The surface this binder covers combines the edge of a small β-sheet, a neighbouring loop and one face of a helix, with oily and aromatic side chains lying among several lysines. It belongs to a thiamine biosynthesis protein from Thalassionema, and the binder is a 122-residue nanobody. All the structures and binding effects described here are computed estimates that only experiments could confirm.

The target sequence is: MNKTFSLNGKKFLIKKNVTLKEIINYFDYQKTLSIVEYNNLISNSDKWQNIEINLNDKIEIISIVGGG

The starting nanobody is: QVQLQESGGGLVQAGGSLRLSCAASGTIYSDDSMGWYRQAPGKERELVASISTGGSTNYADSVKGRFTISRDNAKNTVYLQMNSLKPEDTAVYYCAVLSPTRGPLGLILVYWGQGTQVTVSS

This is the structural model for those sequences.
């Protein structure tokens, strides 16, 4: 099943079911101070494993310690 | 980053032809594909045709024999020649670059153009 989602304004296609935790781990966001918004709601890390990415999901990752 | 500019859409009678063009700026890698997708109202965006850097093509069954994708490597431009157009070809046509990422998830980064309307009247 091909699904499209966005992460920080970039569009991705996926061919299999993936969870929000897998997306965050793939991009290594857990190692930074980050706030995760899933479909415009703040999502705590304890929920990421149970959220499967669906068609047109919007993910925003906000790094608190980004350079400046 | 990749920027895409489509042109060539419009209104055409059934049985007619159109040629879409898409110029890409930015870096296109050897594993990337370029292509055309289309989206009719209320429907999901679907692949129409794609072409690799090496020239390998892929077509949706609904357009085989009628549409031809090609590219001009010197201009980083892809074209879609659409012949024998039917009312069901009516859609917004989007140019795309598909850039596979490495890793076990199989994510494909997609760059989209703004889209060009194709309307085929009966």
């Amino acid at each position: 099943m091909n699904k499209t989602f966005s992460l920080n304004g970039k569009k991705f296609l996926i061919k299999k079911n993936v969870t929000l935790k897998e997306i965050i781990n793939y991009f290594d966001y857990q190692k930074t101070l980050s706030i995760v918004e899933y479909n415009n709601l703040i999502s705590n890390s304890d929920k990421w494993q149970n959220i499967e990415i669906n068609l047109n999901d919007k993910i925003e990752i906000i790094s608190i310690v980004g350079g400046g | 980053q990749v920027q895409l500019q489509e042109s060539g859409g419009g209104l055409v009678q059934a049985g007619g032809s159109l040629r879409l063009s898409c110029a890409a700026s930015g870096t296109i890698y050897s594993d990337d594909s370029m292509g055309w997708y289309r989206q009719a109202p209320g429907k999901e965006r679907e692949l129409v045709a794609s072409i690799s850097t090496g020239g390998s093509t892929n077509y949706a069954d609904s357009v085989k024999g009628r549409f031809t994708i090609s590219r001009d490597n010197a201009k980083n431009t892809v074209y879609l020649q659409m012949n024998s157009l039917k009312p069901e070809d009516t859609a917004v046509y989007y140019c795309a670059v598909l850039s596979p990422t490495r890793g076990p998830l199989g994510l494909i980064l997609v760059y989209w153009g703004q889209g060009t309307q194709v309307t085929v009247s009966s």

Residues are numbered sequentially along each chain, without an antibody numbering scheme. At the start, the nanobody engages the target through its CDR3 loop. Binder T101 and the backbone of R102 hydrogen-bond to Y26 on the target's helix, while P104, L105 and L107 rest against the helix, L107 also reaching the sheet. Binder I108 and V110 pair backbone to backbone with target L13 and K11, and L109 lies between them.

Every substitution is in the nanobody. Each mutant is built from, and compared with, the best design so far, called the reference.

The first mutant is L109→Y, and the predicted verdict is that it destabilizes binding. The leucine lies against target K10 and F12, whereas with tyrosine the complex has no reliable modelled arrangement. An aromatic ring might seem a natural partner for F12, but this spot may suit leucine's smaller, wholly nonpolar shape better. The starting design remains the reference.

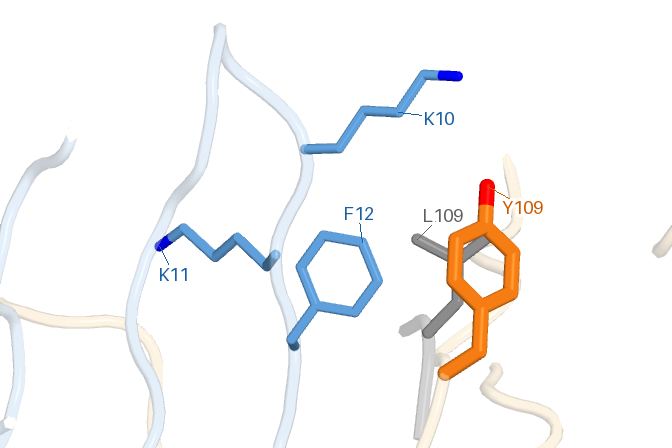
L109→Y beside target K10, K11 and F12, with the old side chain in gray, the new one in orange and the target's residues in blue. Throughout, dashed lines are the polar contacts of just the one model drawn; the text follows the consensus of the predictions, so the two can differ.

With G106→E + L107→T, computed binding comes out much weaker than for the reference. Binder G106 only grazes target L13, but L107 sits in a hydrophobic cluster formed by target F5, F12, I14, I23, Y26 and F27. The mutant finds no convincing placement. A short, polar threonine would probably fill that cluster poorly, although the glutamate may share the blame.

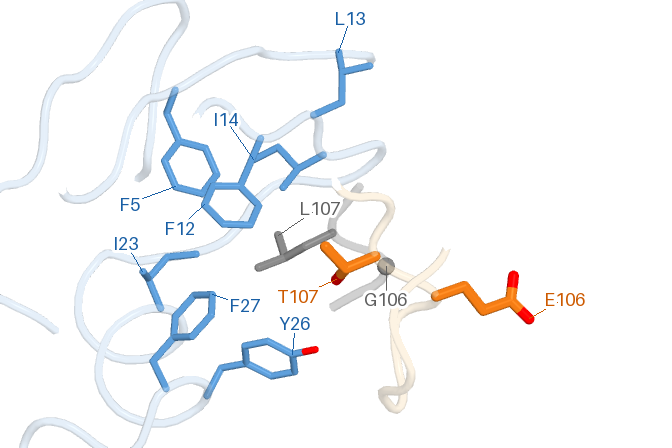
G106→E + L107→T laid onto the reference pose, with target F5, F12, I14 and Y26 among the residues drawn.

If L105→K goes in, the reference is expected to be by far the better binder. The leucine leans on E22, I23 and Y26 of the target's helix, and with lysine the binding mode becomes uncertain. A salt bridge to E22 looks tempting, but the result suggests that nonpolar cover for the helix is worth more than an opposite charge.

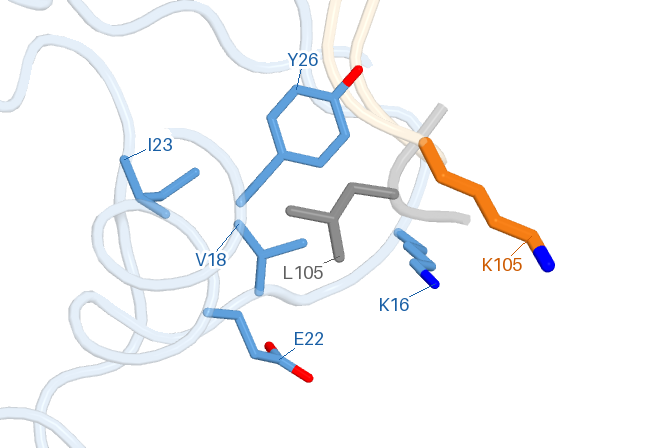
L105→K near target K16, V18, E22, I23 and Y26.

P104→D + L105→Y + L107→A + V110→N appears highly detrimental to predicted binding. The original residues touch target Y26, the wider helix face, the hydrophobic cluster and L13, respectively, and no dependable pose survives their replacement. Shrinking L107 to alanine could leave a cavity, but the effects of these substitutions cannot be separated.

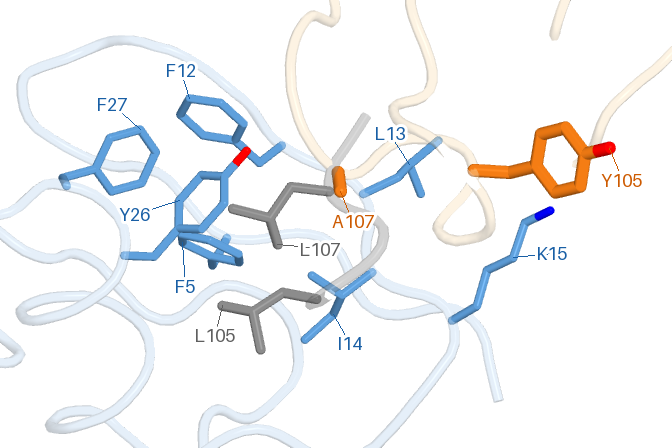
L105→Y and L107→A laid onto the reference pose, with target F5, F12, I14, Y26 and F27 among the residues drawn.

The I108→Y mutant's modelled grip on the target is tighter than before. Tyrosine keeps the backbone hydrogen bond to target L13 and adds packing against that same residue. Elsewhere, binder V110 picks up target F12, and E44 in the nanobody's framework meets target L55. The broad ring plausibly helps by covering the strand's side chains while leaving the backbone pairing intact. This mutant becomes the reference.

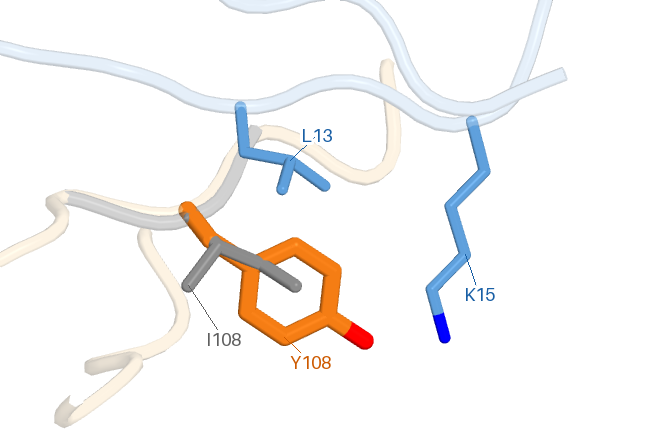
I108→Y next to target L13 and K15.

Putting R102→D + G103→Y + L105→E + Y108→R on the binder sends predicted binding sharply down. In the reference, R102 bonds to target Y26 through its backbone, G103 brushes Y26, L105 covers E22 and Y26, and Y108 lies on L13. The mutant cannot be placed with confidence. Glutamate beside target E22 and arginine beside a lysine-rich strand could both meet repulsion, though neither is tested alone.

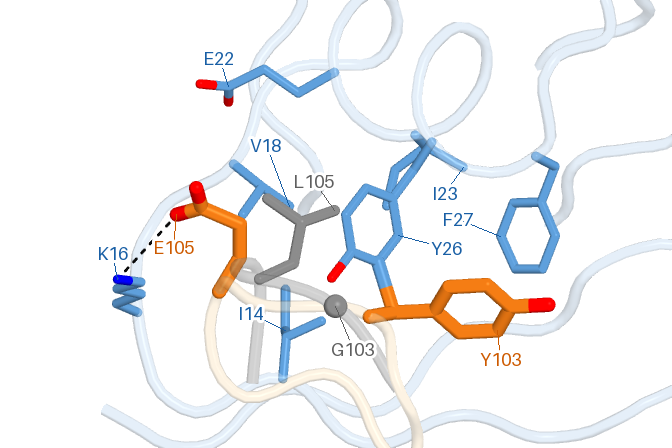
G103→Y and L105→E, with target K16, E22, I23 and Y26 among the residues drawn.

For L105→I + L107→M + Y108→N + V110→T, the computed verdict is strongly destabilizing. These positions span the interface from the target's helix to its paired strand, and the mutant has no well-defined pose. The leucine replacements stay hydrophobic but change shape, while asparagine and threonine put polar groups beside target L13 and F12. Either kind of change could be responsible.

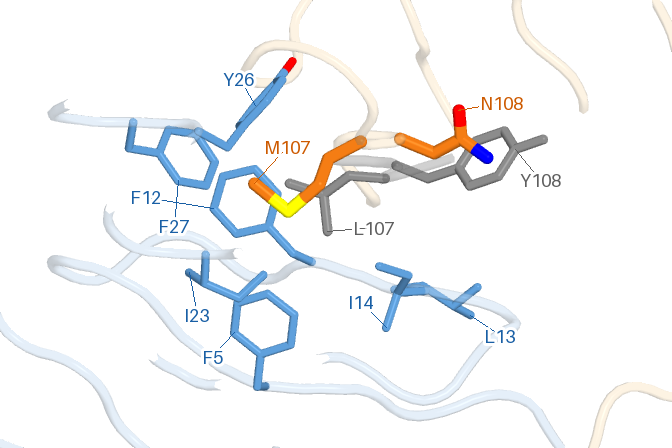
L107→M and Y108→N laid onto the reference pose, with target F5, F12, L13, I14 and F27 among the residues drawn.

With N58→D + R102→S, predicted binding comes out about equal to the reference. Binder position 58, in CDR2, has no lasting contact with the target as either residue. Serine at 102 keeps the hydrogen bond to target Y26, which makes sense because that bond comes from the backbone. The long arginine side chain seems dispensable, but the reference stays as it is.

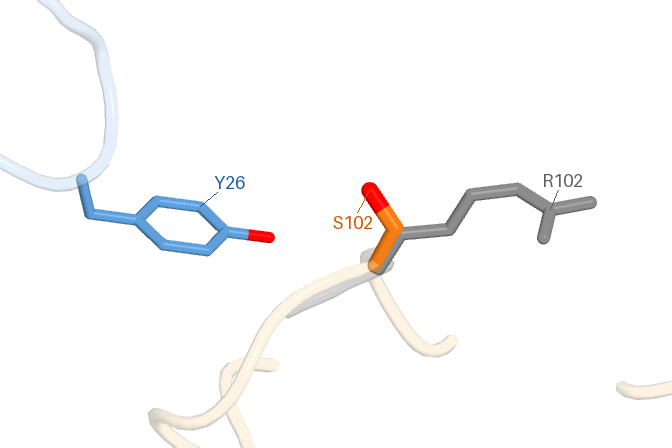
R102→S beside target Y26.

If L109→S is made, the reference is predicted to bind far better than the mutant. The leucine's contact with target K10 and F12 gives way to an unresolved binding mode. Serine is probably too small and polar to cover the phenylalanine ring and the lysine's hydrocarbon stem. Since tyrosine also falls short here, the site seems to prefer a medium-sized aliphatic side chain.

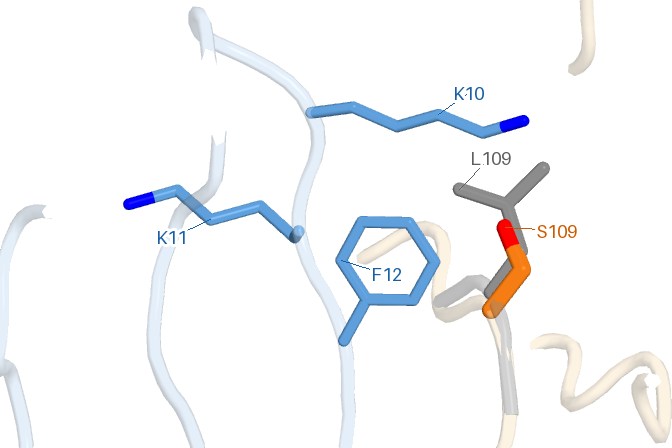
L109→S beside target K10, K11 and F12.

R102→S + L109→S appears very damaging to computed binding. With no trustworthy pose, neither the backbone bond from binder 102 to target Y26 nor the packing of 109 on K10 and F12 can be traced. L109→S is the likely cause, since it does similar harm alone and R102→S is tolerated alongside N58→D.

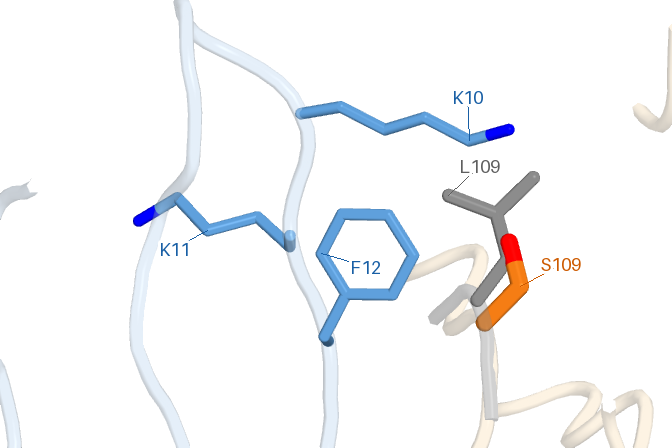
L109→S, as part of the double mutant, with target K10, K11 and F12.

The L107→Y + Y108→S mutant's predicted grip is far looser than the reference's. Binder L107 normally nestles among target F5, F12, I14, Y26 and F27, with Y108 resting on L13, and the mutant settles into no clear position. Tyrosine may crowd the cluster, while serine gives up the ring that helped at 108.

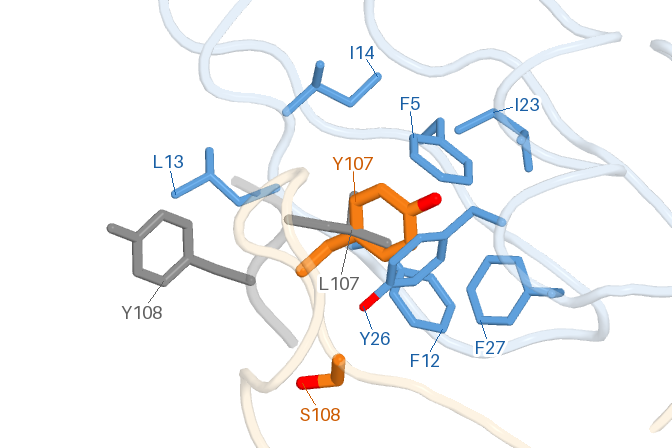
L107→Y + Y108→S, with target F5, F12, L13, I14 and Y26 among the residues drawn.

L98→I + R102→S + P104→A + L105→T on the binder takes modelled binding steeply down. In the reference, L98 touches target L13, R102 bonds to Y26, P104 skims K16, and L105 lies over E22 and Y26. The mutant's placement is too uncertain to compare. Threonine at 105 would offer the helix less nonpolar surface, but the changes at 98 and 104 may matter too.

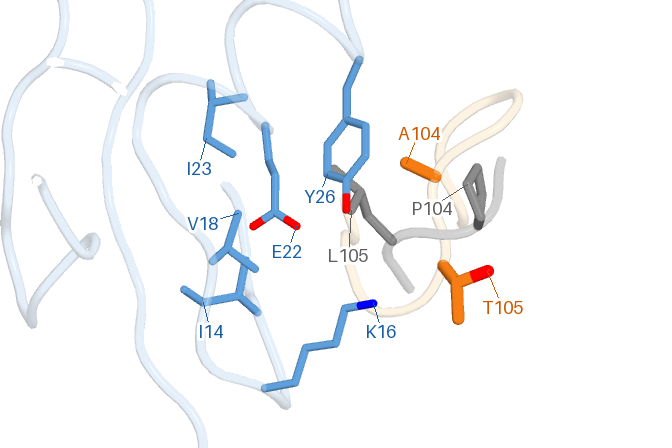
P104→A and L105→T, with target K16, V18, E22 and Y26 among the residues drawn.

The predicted verdict on N58→D + G106→Q is neutral for binding. Binder position 58 again stays clear of the target, and glutamine at 106 makes only the glancing contacts with target L13, I14 and K15 that glycine does. Binder Y108 gains packing on K15, without a clear overall benefit. Position 106 evidently has room for a side chain, but the reference is unchanged.

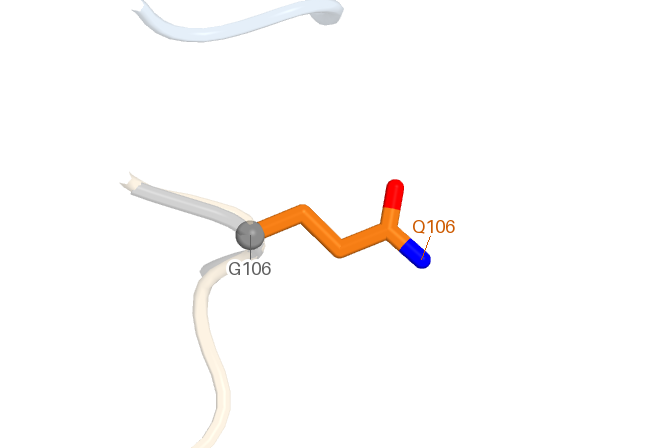
G106→Q, with no target residue close enough to be drawn.

With L98→F + P104→I + L107→W + Y108→L, binding is computed to be much weaker than for the reference. Binder L98 and Y108 ordinarily both meet target L13, P104 lies near K16, and L107 occupies the cluster. No credible pose emerges even though every new residue is hydrophobic. Shape presumably counts as well as oiliness, and tryptophan may be too bulky for 107, though that is not isolated.

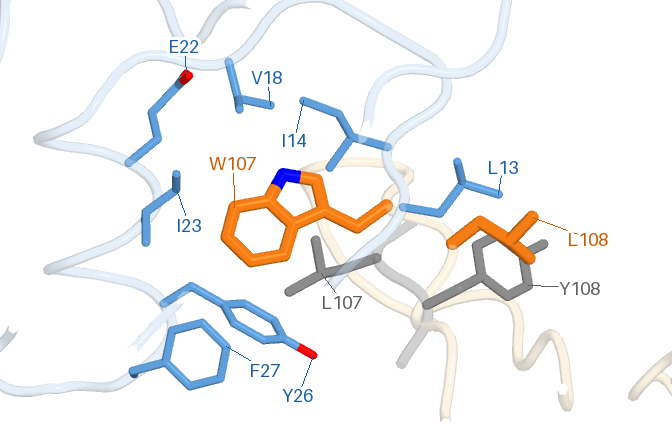
L107→W and Y108→L, with target L13, I14, I23, Y26 and F27 among the residues drawn.

If N58→D + R102→S + P104→E + G106→Q go in together, the reference is predicted to be outperformed by a wide margin. Binder E104 makes a backbone hydrogen bond to target K16, which proline only skimmed. Q106 now pairs backbone to backbone with target K15 and packs against K15 and K16. Binder S102 trades its hydrogen bond to Y26 for packing, and T101 now bonds to Y26 through its backbone. Binder L105 reaches target V18 and Y108 meets K15, while D58 stays out of contact.

P104→E is the only substitution not already seen in a neutral pair. Removing proline may let the loop extend its pairing along the target, and an acidic residue should suit the nearby lysines. It is never tried alone, however, so the gain belongs to the combination, which becomes the reference.

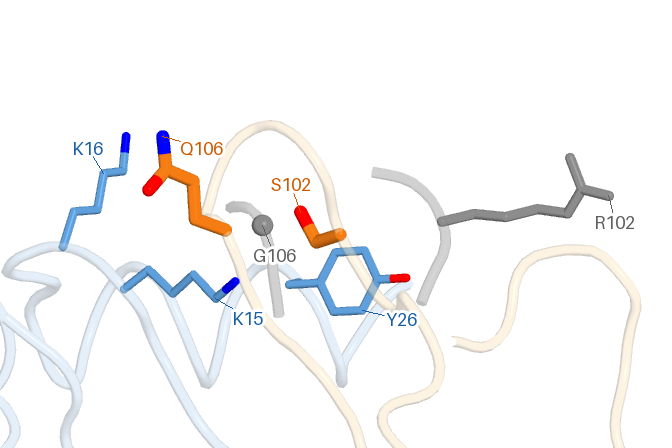
R102→S and G106→Q with target K15, K16 and Y26.

S99→R + G103→N appears beneficial to predicted binding. Neither CDR3 position holds a steady contact with the target before or after, so the contacts do not explain the gain. Both substitutions are carried forward.

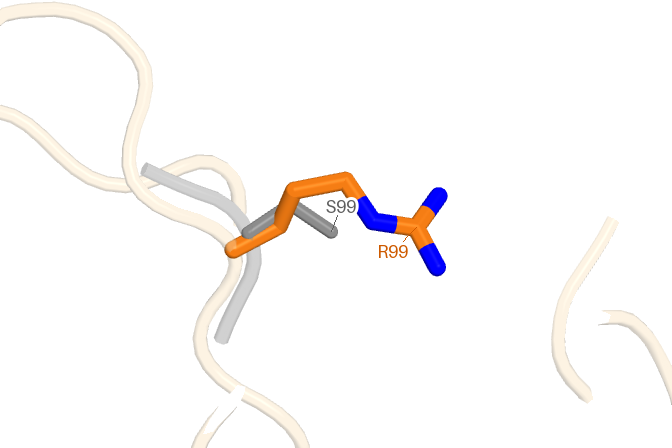
S99→R, with no target residue close enough to be drawn.

That mutant is the best design overall. It carries N58→D + S99→R + R102→S + G103→N + P104→E + G106→Q + I108→Y, has a confidently modelled interface, and is predicted to bind far better than the starting nanobody.

Its sequence is: QVQLQESGGGLVQAGGSLRLSCAASGTIYSDDSMGWYRQAPGKERELVASISTGGSTDYADSVKGRFTISRDNAKNTVYLQMNSLKPEDTAVYYCAVLRPTSNELQLYLVYWGQGTQVTVSS

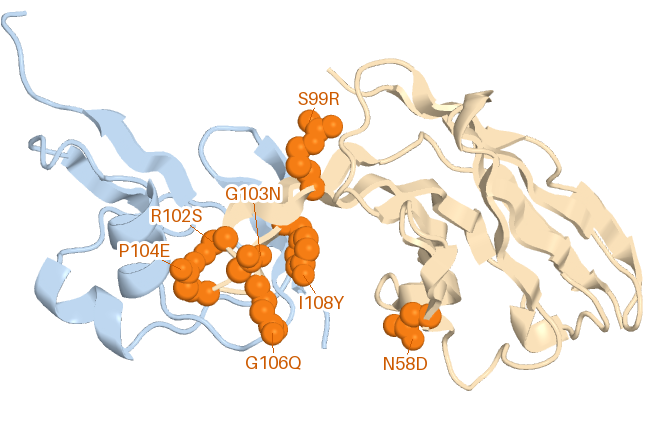
The whole final complex, with the target in pale blue, the binder in pale orange and the side chains that differ from the start as orange spheres.

The predictions favor a binder that lies along this target's exposed strand and pairs with its backbone, with binder 106, 108 and 110 meeting target K15, L13 and K11. Leucines supply the nonpolar core: binder L105 on target V18, E22 and Y26, L107 among F5, F12, I14, I23 and F27, and L109 on K10 and F12. The evidence is most direct at 105 and 109, since 107 only ever changes in company.

Around that core, tyrosine is preferred to isoleucine at 108, and valine is retained at 110. The favored loop combines E104 and Q106, by the target's lysines, with a small S102 joining T101 on target Y26. Binder Y37 and L98 cover target L13, and E44 touches L55. The things to avoid are a lysine at 105, a small polar or large aromatic residue at 109, and replacing several core side chains at once, even with other hydrophobic ones.